# Substitutions in a nanobody against a MarR-type domain protein

The target was an HTH marR-type domain-containing protein from Eubacteriales.

Target sequence: MDNVINEKILEELATIRKLLTVLSQDKLLDFNEQISNRYLTTEQRKKMYDLFDGTKSLKEIATEVNTSSEAVRLFAVSLEKAGLIEYIYNSKAKCPKRLF

Starting nanobody, numbered sequentially along the chain: EVQLVESGGGLVQPGGSLRLSCAASGRASGIRDMAWFRQAPGQEREFVAGISQGGSSTLYADSVRGRFTNSRDNSKNTLYLQMNSLRAEDTAVYYCAATALYDFRLTPHPDYYFYWGQGTLVTVSS

A model of the two together, with the target as the first chain:
């Protein structure tokens, strides 16, 4: 009963995703280049940004990329001021999540 | 515009190894995720391996896990696929793919990848 409707919804969402990608491709590529050129200037920063998935604390990220928590925090602050990340809060920590 | 050019394909015996390369050019600094797909004659393209821009996330198809290693050198805008313990069923045209989209999980569906190379043929003779 609902499986046919769910399959149609998933197909429509996939179609919408394709259309948005086509319509926004050049602008998204431009925006990504600006982010990369300004903020992702080292391999360490690229690794940190990959780990900003909303599930890891600043301390956990620092351990994984083998750097200080302060370095991760300063990077996160710069991205937050630019509107490029948000924080997901759990009971123990705030976890940065990239928006782009 | 992003252009992807694969190289390193060829003929190899079962159990052998090959290393594929994919050079990205043009506006490559805007690329986020890259992946390898392959297509055997008469079959659909299948996902082989994906890697995030920083290399922190990787995904492998079950059929290649433990035998293939995907890696990325951002200073050269180049994606690599080290293929070990090759089997006859690995024979295919291998395609490099890239996207500007962000997804915290790498997506194995070809519709997620908008930029594609021309492919490089790998033949594993029995």
């Amino acid at each position: 009963m609902d499986n046919v409707i769910n399959e149609k919804i998933l197909e429509e969402l996939a179609t919408i995703r394709k259309l948005l990608t086509v319509l926004s491709q050049d602008k998204l590529l431009d925006f990504n280049e600006q982010i990369s050129n300004r903020y992702l200037t080292t391999e360490q920063r690229k690794k940190m940004y990959d780990l900003f998935d909303g599930t890891k604390s600043l301390k956990e990220i620092a351990t994984e990329v083998n750097t200080s928590s302060e370095a991760v925090r300063l990077f996160a602050v710069s991205l937050e001021k630019a509107g490029l990340i948000e924080y997901i809060y759990n009971s123990k920590a705030k976890c940065p999540k990239r928006l782009f | 515009e992003v252009q992807l050019v694969e190289s390193g394909g060829g003929l190899v015996q079962p159990g052998g190894s090959l290393r594929l390369s994919c050079a990205a050019s043009g506006r490559a600094s805007g690329i986020r995720d890259m992946a390898w797909f392959r297509q055997a004659p008469g079959q659909e393209r299948e996902f082989v391996a994906g890697i995030s821009q920083g290399g922190s996330s990787t995904l492998y198809a079950d059929s290649v896990r433990g035998r293939f290693t995907n890696s990325r050198d951002n200073s050269k805008n180049t994606l690599y696929l080290q293929m070990n313990s090759l089997r006859a069923e690995d024979t295919a045209v291998y395609y490099c793919a890239a996207t500007a989209l962000y997804d915290f999980r790498l997506t194995p569906h070809p519709d997620y990848y908008f930029y594609w190379g021309q492919g490089t043929l790998v033949t594993v003779s029995s």

All structures and binding outcomes here were predicted by computation, and none was measured in an experiment.

## Design 1: A100P

Binder A100, in the CDR3 loop, lay against target L28 and L29 and hydrogen-bonded through its backbone to target N32. The predicted binding outcome for A100P, compared with the starting design, was a gain, making this design the reference, the best so far and the base for further substitutions.

Proline kept the L28 and N32 contacts but left L29, while binder Q53 gained contact with target K46. Its ring restricts the backbone and may have steadied the loop.

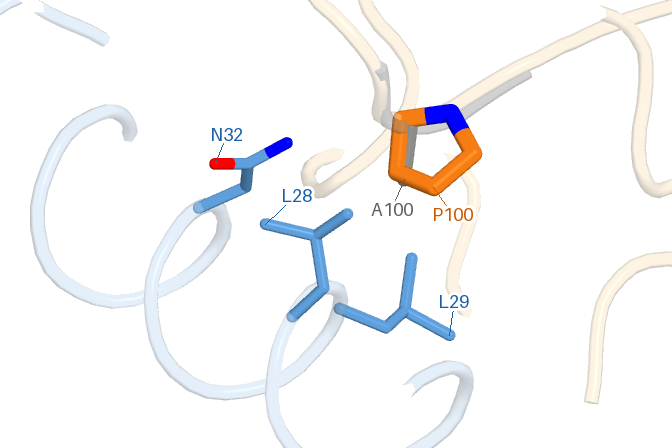
A100P beside target L28, L29 and N32, with the old side chain gray, the new one orange and target residues blue. Only one of the repeated predictions is pictured each time, with dashes for its possible hydrogen bonds; some don't hold up in repeat predictions, and the text doesn't count them.

## Design 2: G55L

Binder G55, in CDR2, made a backbone hydrogen bond to target D50. With G55L, affinity was expected to stay put, and the reference stood.

Leucine preserved that bond, and binder S56 added one to D50. A backbone contact can survive a change of side chain, which probably explains the tolerance.

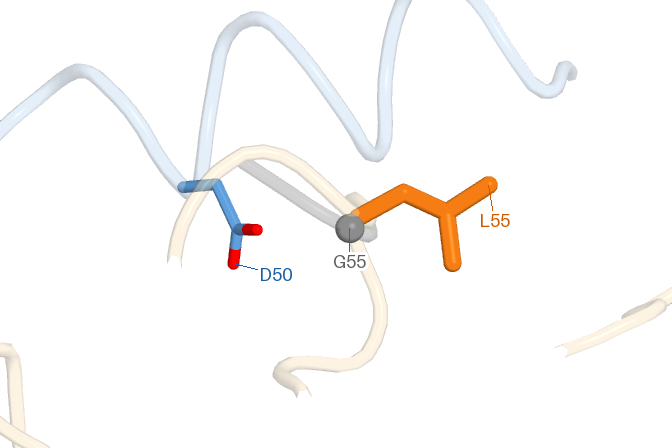
G55L beside target D50.

## Design 3: Y102D

Binder Y102, in CDR3, rested against target R98 and F100. Predicted binding placed Y102D far below the reference, and it was dropped.

The complex could not be modelled reliably, leaving the new contacts unknown. Aspartate might seem a natural partner for arginine, but it probably could not replace the broad surface of an aromatic ring.

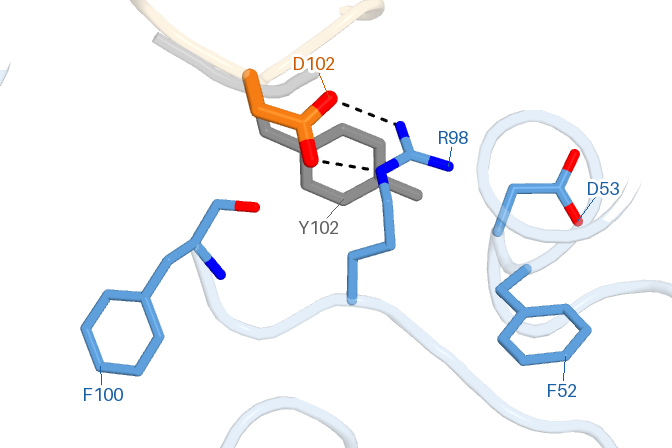
Y102D with target F52, D53, R98 and F100.

## Design 4: G54I and G55D

Both of these CDR2 glycines hydrogen-bonded to target D50 through their backbones. The computed effect of G54I with G55D on binding was a large reduction from the reference, and neither was kept.

No trustworthy binding arrangement emerged. Branched isoleucine may have strained the turn, or aspartate may have repelled D50, but the paired design could not separate these causes.

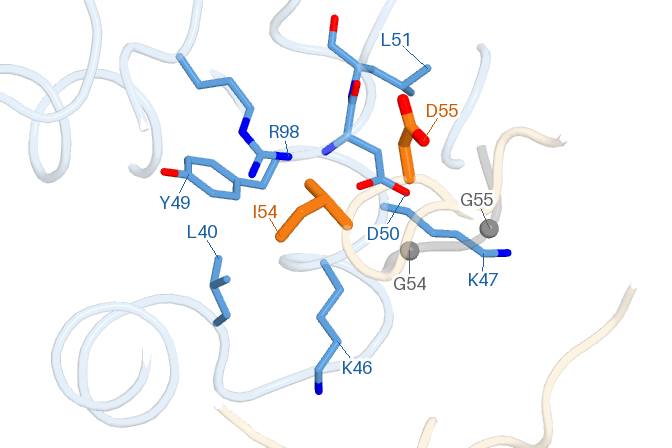
G54I and G55D laid onto the reference's pose, with target K46, K47, D50 and L51.

## Design 5: G30N

Binder G30, in CDR1, formed a backbone hydrogen bond with target N32. In terms of predicted binding, G30N made the nanobody inferior to the reference, so glycine stayed.

Asparagine touched target L29, N32 and E33 but lost the backbone bond, and target L29 exchanged its contact with binder V2 for one with P100. A side chain here seemingly disturbed a close fit against the helix.

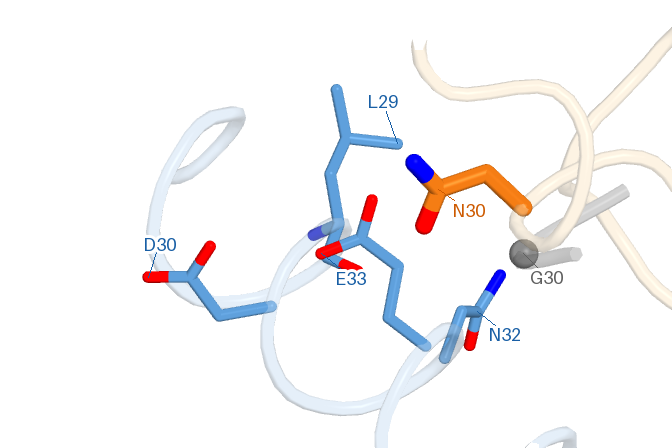
G30N with target L29, D30, N32 and E33.

## Design 6: Y113F and F114L

In CDR3, binder Y113 had no consistent target contact, while F114 lay against target T21 and Q25. The modelled binding outcome for Y113F with F114L was a gain over the reference, and both were carried forward.

F113 likewise found no steady partner, L114 retained T21, and binder Y115 gained a hydrogen bond to target Q25. The smaller leucine may have made room for that bond, although neither substitution was tested alone.

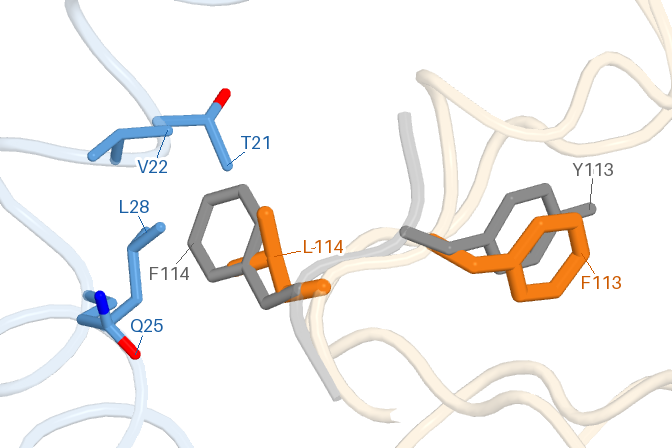
Y113F and F114L with target T21, V22, Q25 and L28.

## Design 7: S56N and Y102E

Binder S56, in CDR2, hydrogen-bonded to the backbone of target K47, touched D50 and L51, and bonded to D50 through its own backbone. Binder Y102 now rested against target Y49, D50 and R98. With S56N and Y102E, affinity was expected to fall sharply, so the reference remained.

The nanobody could not be placed with confidence. The resemblance to Y102D suggested that trading the ring for an acid near target D50 was costly, though S56N may have contributed.

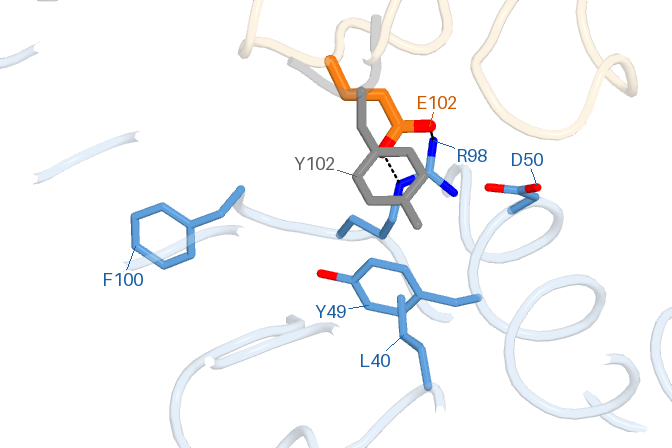
Y102E with target Y49, D50, R98 and F100.

## Design 8: R32Q

Binder R32, in CDR1, lay against target N32 and hydrogen-bonded to its backbone and to target S36. The binding prediction placed R32Q level with the reference, which kept arginine.

Glutamine still touched target N32 and hydrogen-bonded to both N32 and R98. Binder S29 and N74 lost their bonds to target S36 and E43, respectively, and binder Q53 left target K46. Gains and losses plausibly cancelled.

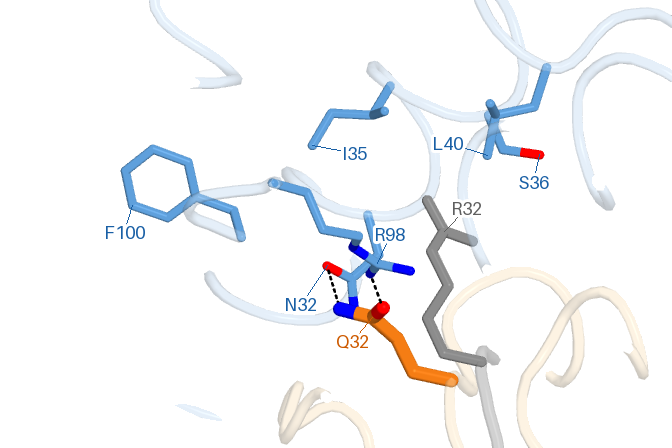
R32Q with target N32, S36 and R98.

## Design 9: L101D

Binder L101, in CDR3, leaned on target T21. The predicted effect of L101D on binding was a severe reduction from the reference, and leucine was retained.

Aspartate formed a salt bridge with target R17, but binder S29 and R32 lost hydrogen bonds to target S36, and R32 also lost its bond to the target N32 backbone. The new charge pair probably could not repay the loss of hydrophobic contact and the cost of stripping water from an acid.

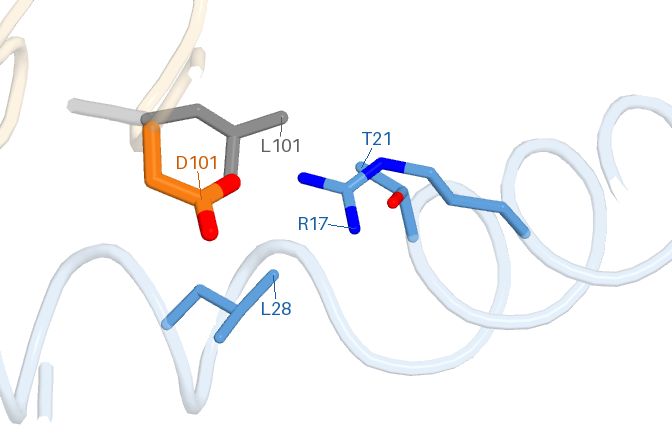
L101D with target R17, T21 and L28.

## Design 10: Q53L

Binder Q53, in CDR2, sat against target K46. In terms of modelled binding, Q53L made the nanobody superior to the reference, and this design took its place.

Leucine kept the K46 contact, and binder F104 gained one with target D53. Lysine has a long hydrocarbon stem beneath its charged tip, and leucine likely suited that surface better than polar glutamine did.

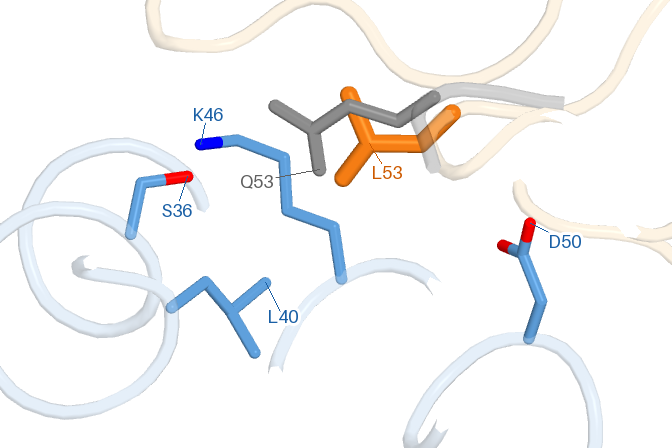
Q53L with target S36, L40, K46 and D50.

## Design 11: G30Q

Binder G30 still held its backbone hydrogen bond to target N32. The computed binding outcome for G30Q, relative to the reference, was a loss, and it was set aside.

Glutamine kept the bond and touched target L29, but binder R27 lost both its contact with L29 and its salt bridge to target D26. Asparagine had also rearranged contacts around L29, so crowding seemed a better explanation for both results than a broken backbone bond.

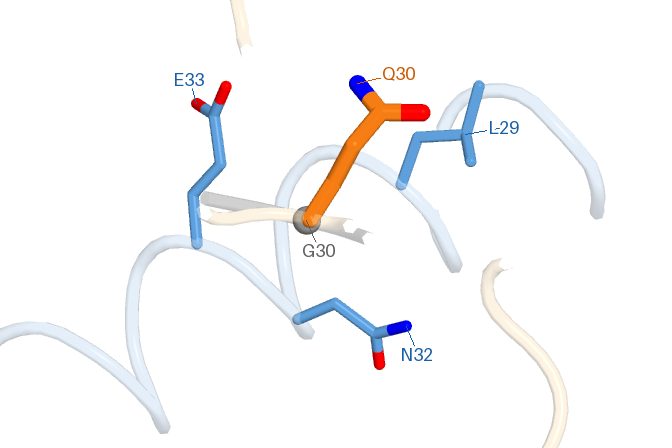
G30Q with target L29, N32 and E33.

## Design 12: I31L

Binder I31, in CDR1, only grazed target L29. With I31L, affinity was predicted to hold steady, leaving the reference unchanged.

Leucine made the same marginal contact. Exchanging similar hydrophobic residues with so little reach to the target presumably altered little.

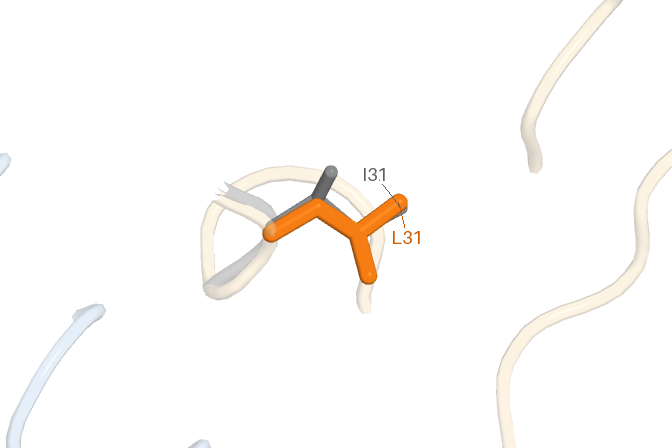
I31L, with no target residue near enough to be drawn.

## Design 13: D111G

Binder D111, in CDR3, touched target K18 and formed a salt bridge with it. Computed binding put D111G level with the reference, and it was not adopted.

Glycine gave up the bridge and scarcely reached K18. Salt bridges exposed to water often contribute little, which may have been the case here.

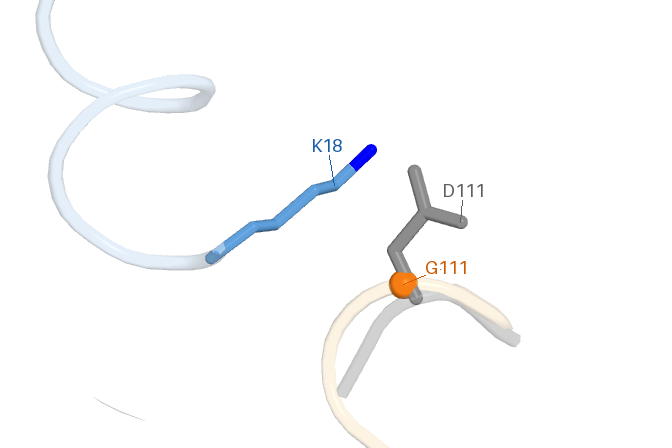
D111G beside target K18.

## Design 14: S56A

Binder S56 still bonded to target D50 and the backbone of K47, and lay against D50 and L51. The modelled effect of S56A on binding was neutral, so the reference kept serine.

Alanine lost the K47 bond but preserved the other contacts, including the backbone bond to D50. The serine hydroxyl therefore appeared dispensable.

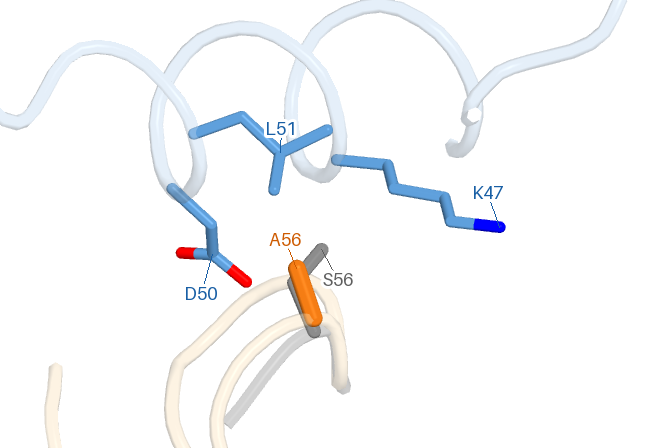
S56A with target K47, D50 and L51.

## Design 15: R32Q and S56A

In the reference, binder R32 engaged target N32 and S36, while binder S56 engaged target K47, D50 and L51. In terms of predicted binding, R32Q with S56A left the nanobody on par with the reference, and the pair was not kept.

Each new residue made the contacts it had made alone. Binder L101 gained contact with target R17, while binder Y102 lost its contact with target Y49 and its bond to D50. The substitutions showed no sign of reinforcing each other.

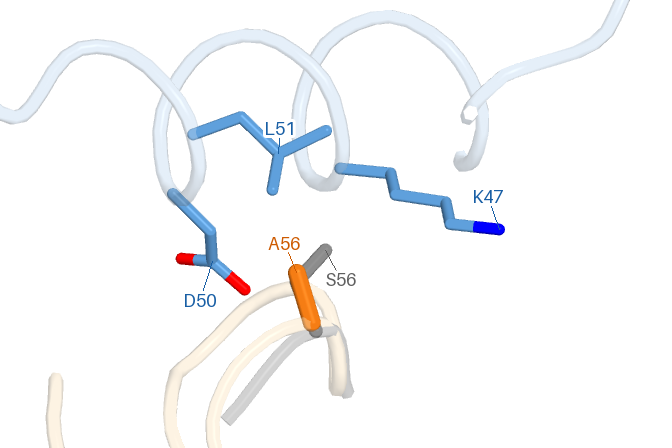
S56A in the paired design, with target K47, D50 and L51.

## Design 16: S56T

Threonine added a methyl group to binder S56, whose hydroxyl bonded to the target K47 backbone beside D50 and L51. The expected binding outcome for S56T was a wash, and the reference stood.

Threonine touched all of these residues and kept the backbone bond to D50, but its hydroxyl bonded to D50 in place of K47. As with alanine, the backbone's placement seemed to matter more than the hydroxyl.

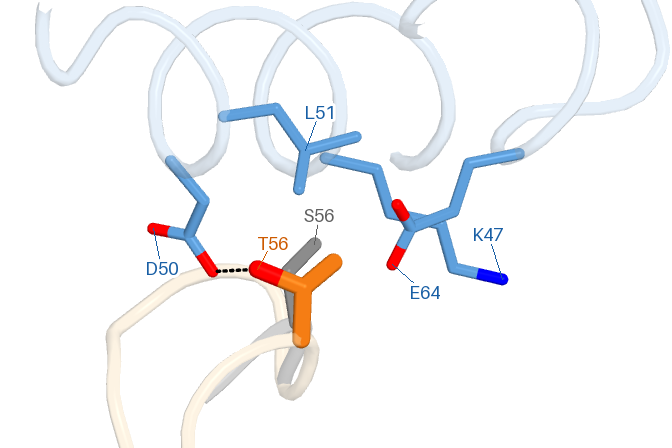
S56T with target K47, D50, L51 and E64.

## Design 17: L53R

Binder L53 rested against target K46. With L53R, affinity was predicted to drop steeply below that of the reference, so leucine stayed.

Arginine left K46 and only brushed target S36 and D50, while CDR1 lost hydrogen bonds to target S36 and the N32 backbone. Unlike neutral glutamine or leucine, arginine was probably repelled by the lysine, and its length may have disturbed the neighbouring loop.

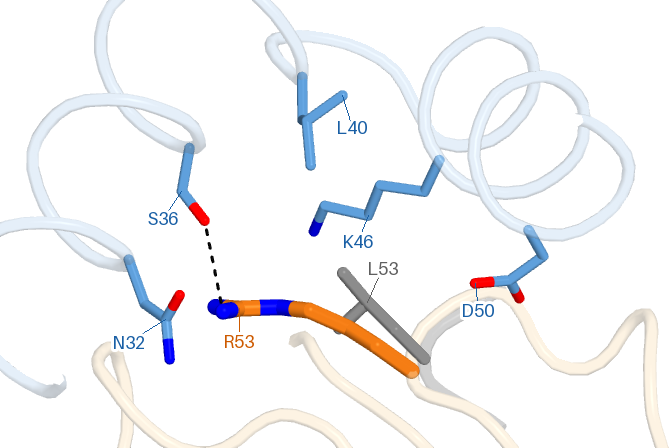
L53R with target N32, S36, K46 and D50.

## The final design: A100P, Q53L, Y113F and F114L

Design 10 was the best overall. Its predicted binding was far better than that of the starting nanobody, although confidence in its modelled interface was only moderate.

Final sequence: EVQLVESGGGLVQPGGSLRLSCAASGRASGIRDMAWFRQAPGQEREFVAGISLGGSSTLYADSVRGRFTNSRDNSKNTLYLQMNSLRAEDTAVYYCAATPLYDFRLTPHPDYFLYWGQGTLVTVSS

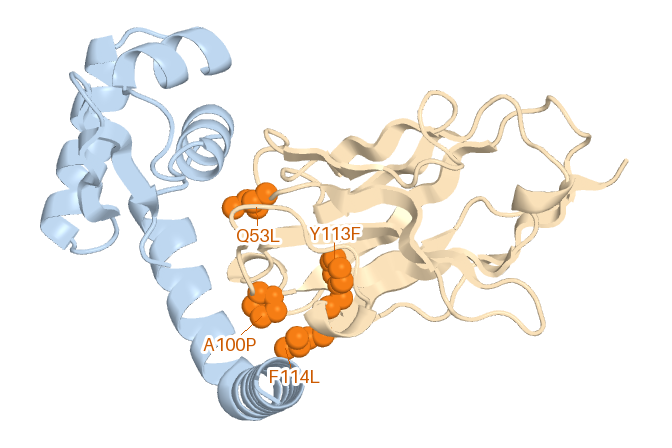
The whole final complex, with the target pale blue, the binder pale orange and side chains that differ from the start as orange spheres.

## What this target wants from a binder

Along the target's helical surface from T21 to S36, the predictions favored a close fit with nonpolar CDR3 residues: proline at binder position 100, leucine at 101, and F113 with L114 as a pair. In CDR1 they favored glycine at 30 over either amide and accepted arginine or glutamine at 32. Binder R27 formed salt bridges with target D26, D30 and E33, though its importance was untested.

Around target K46, D50 and R98, they favored leucine at binder position 53, tyrosine at 102, and a CDR2 backbone able to hydrogen-bond to D50 from positions 54 to 56. There was latitude in the binder for leucine at 31 or 55, alanine or threonine at 56, and glycine at 111.

Above all, the predictions argued against replacing the binder's hydrophobic contacts with charges, whether arginine at 53 or acids at 101 and 102, even when a new salt bridge formed. They also strongly disfavored combining G54I with G55D beside target D50.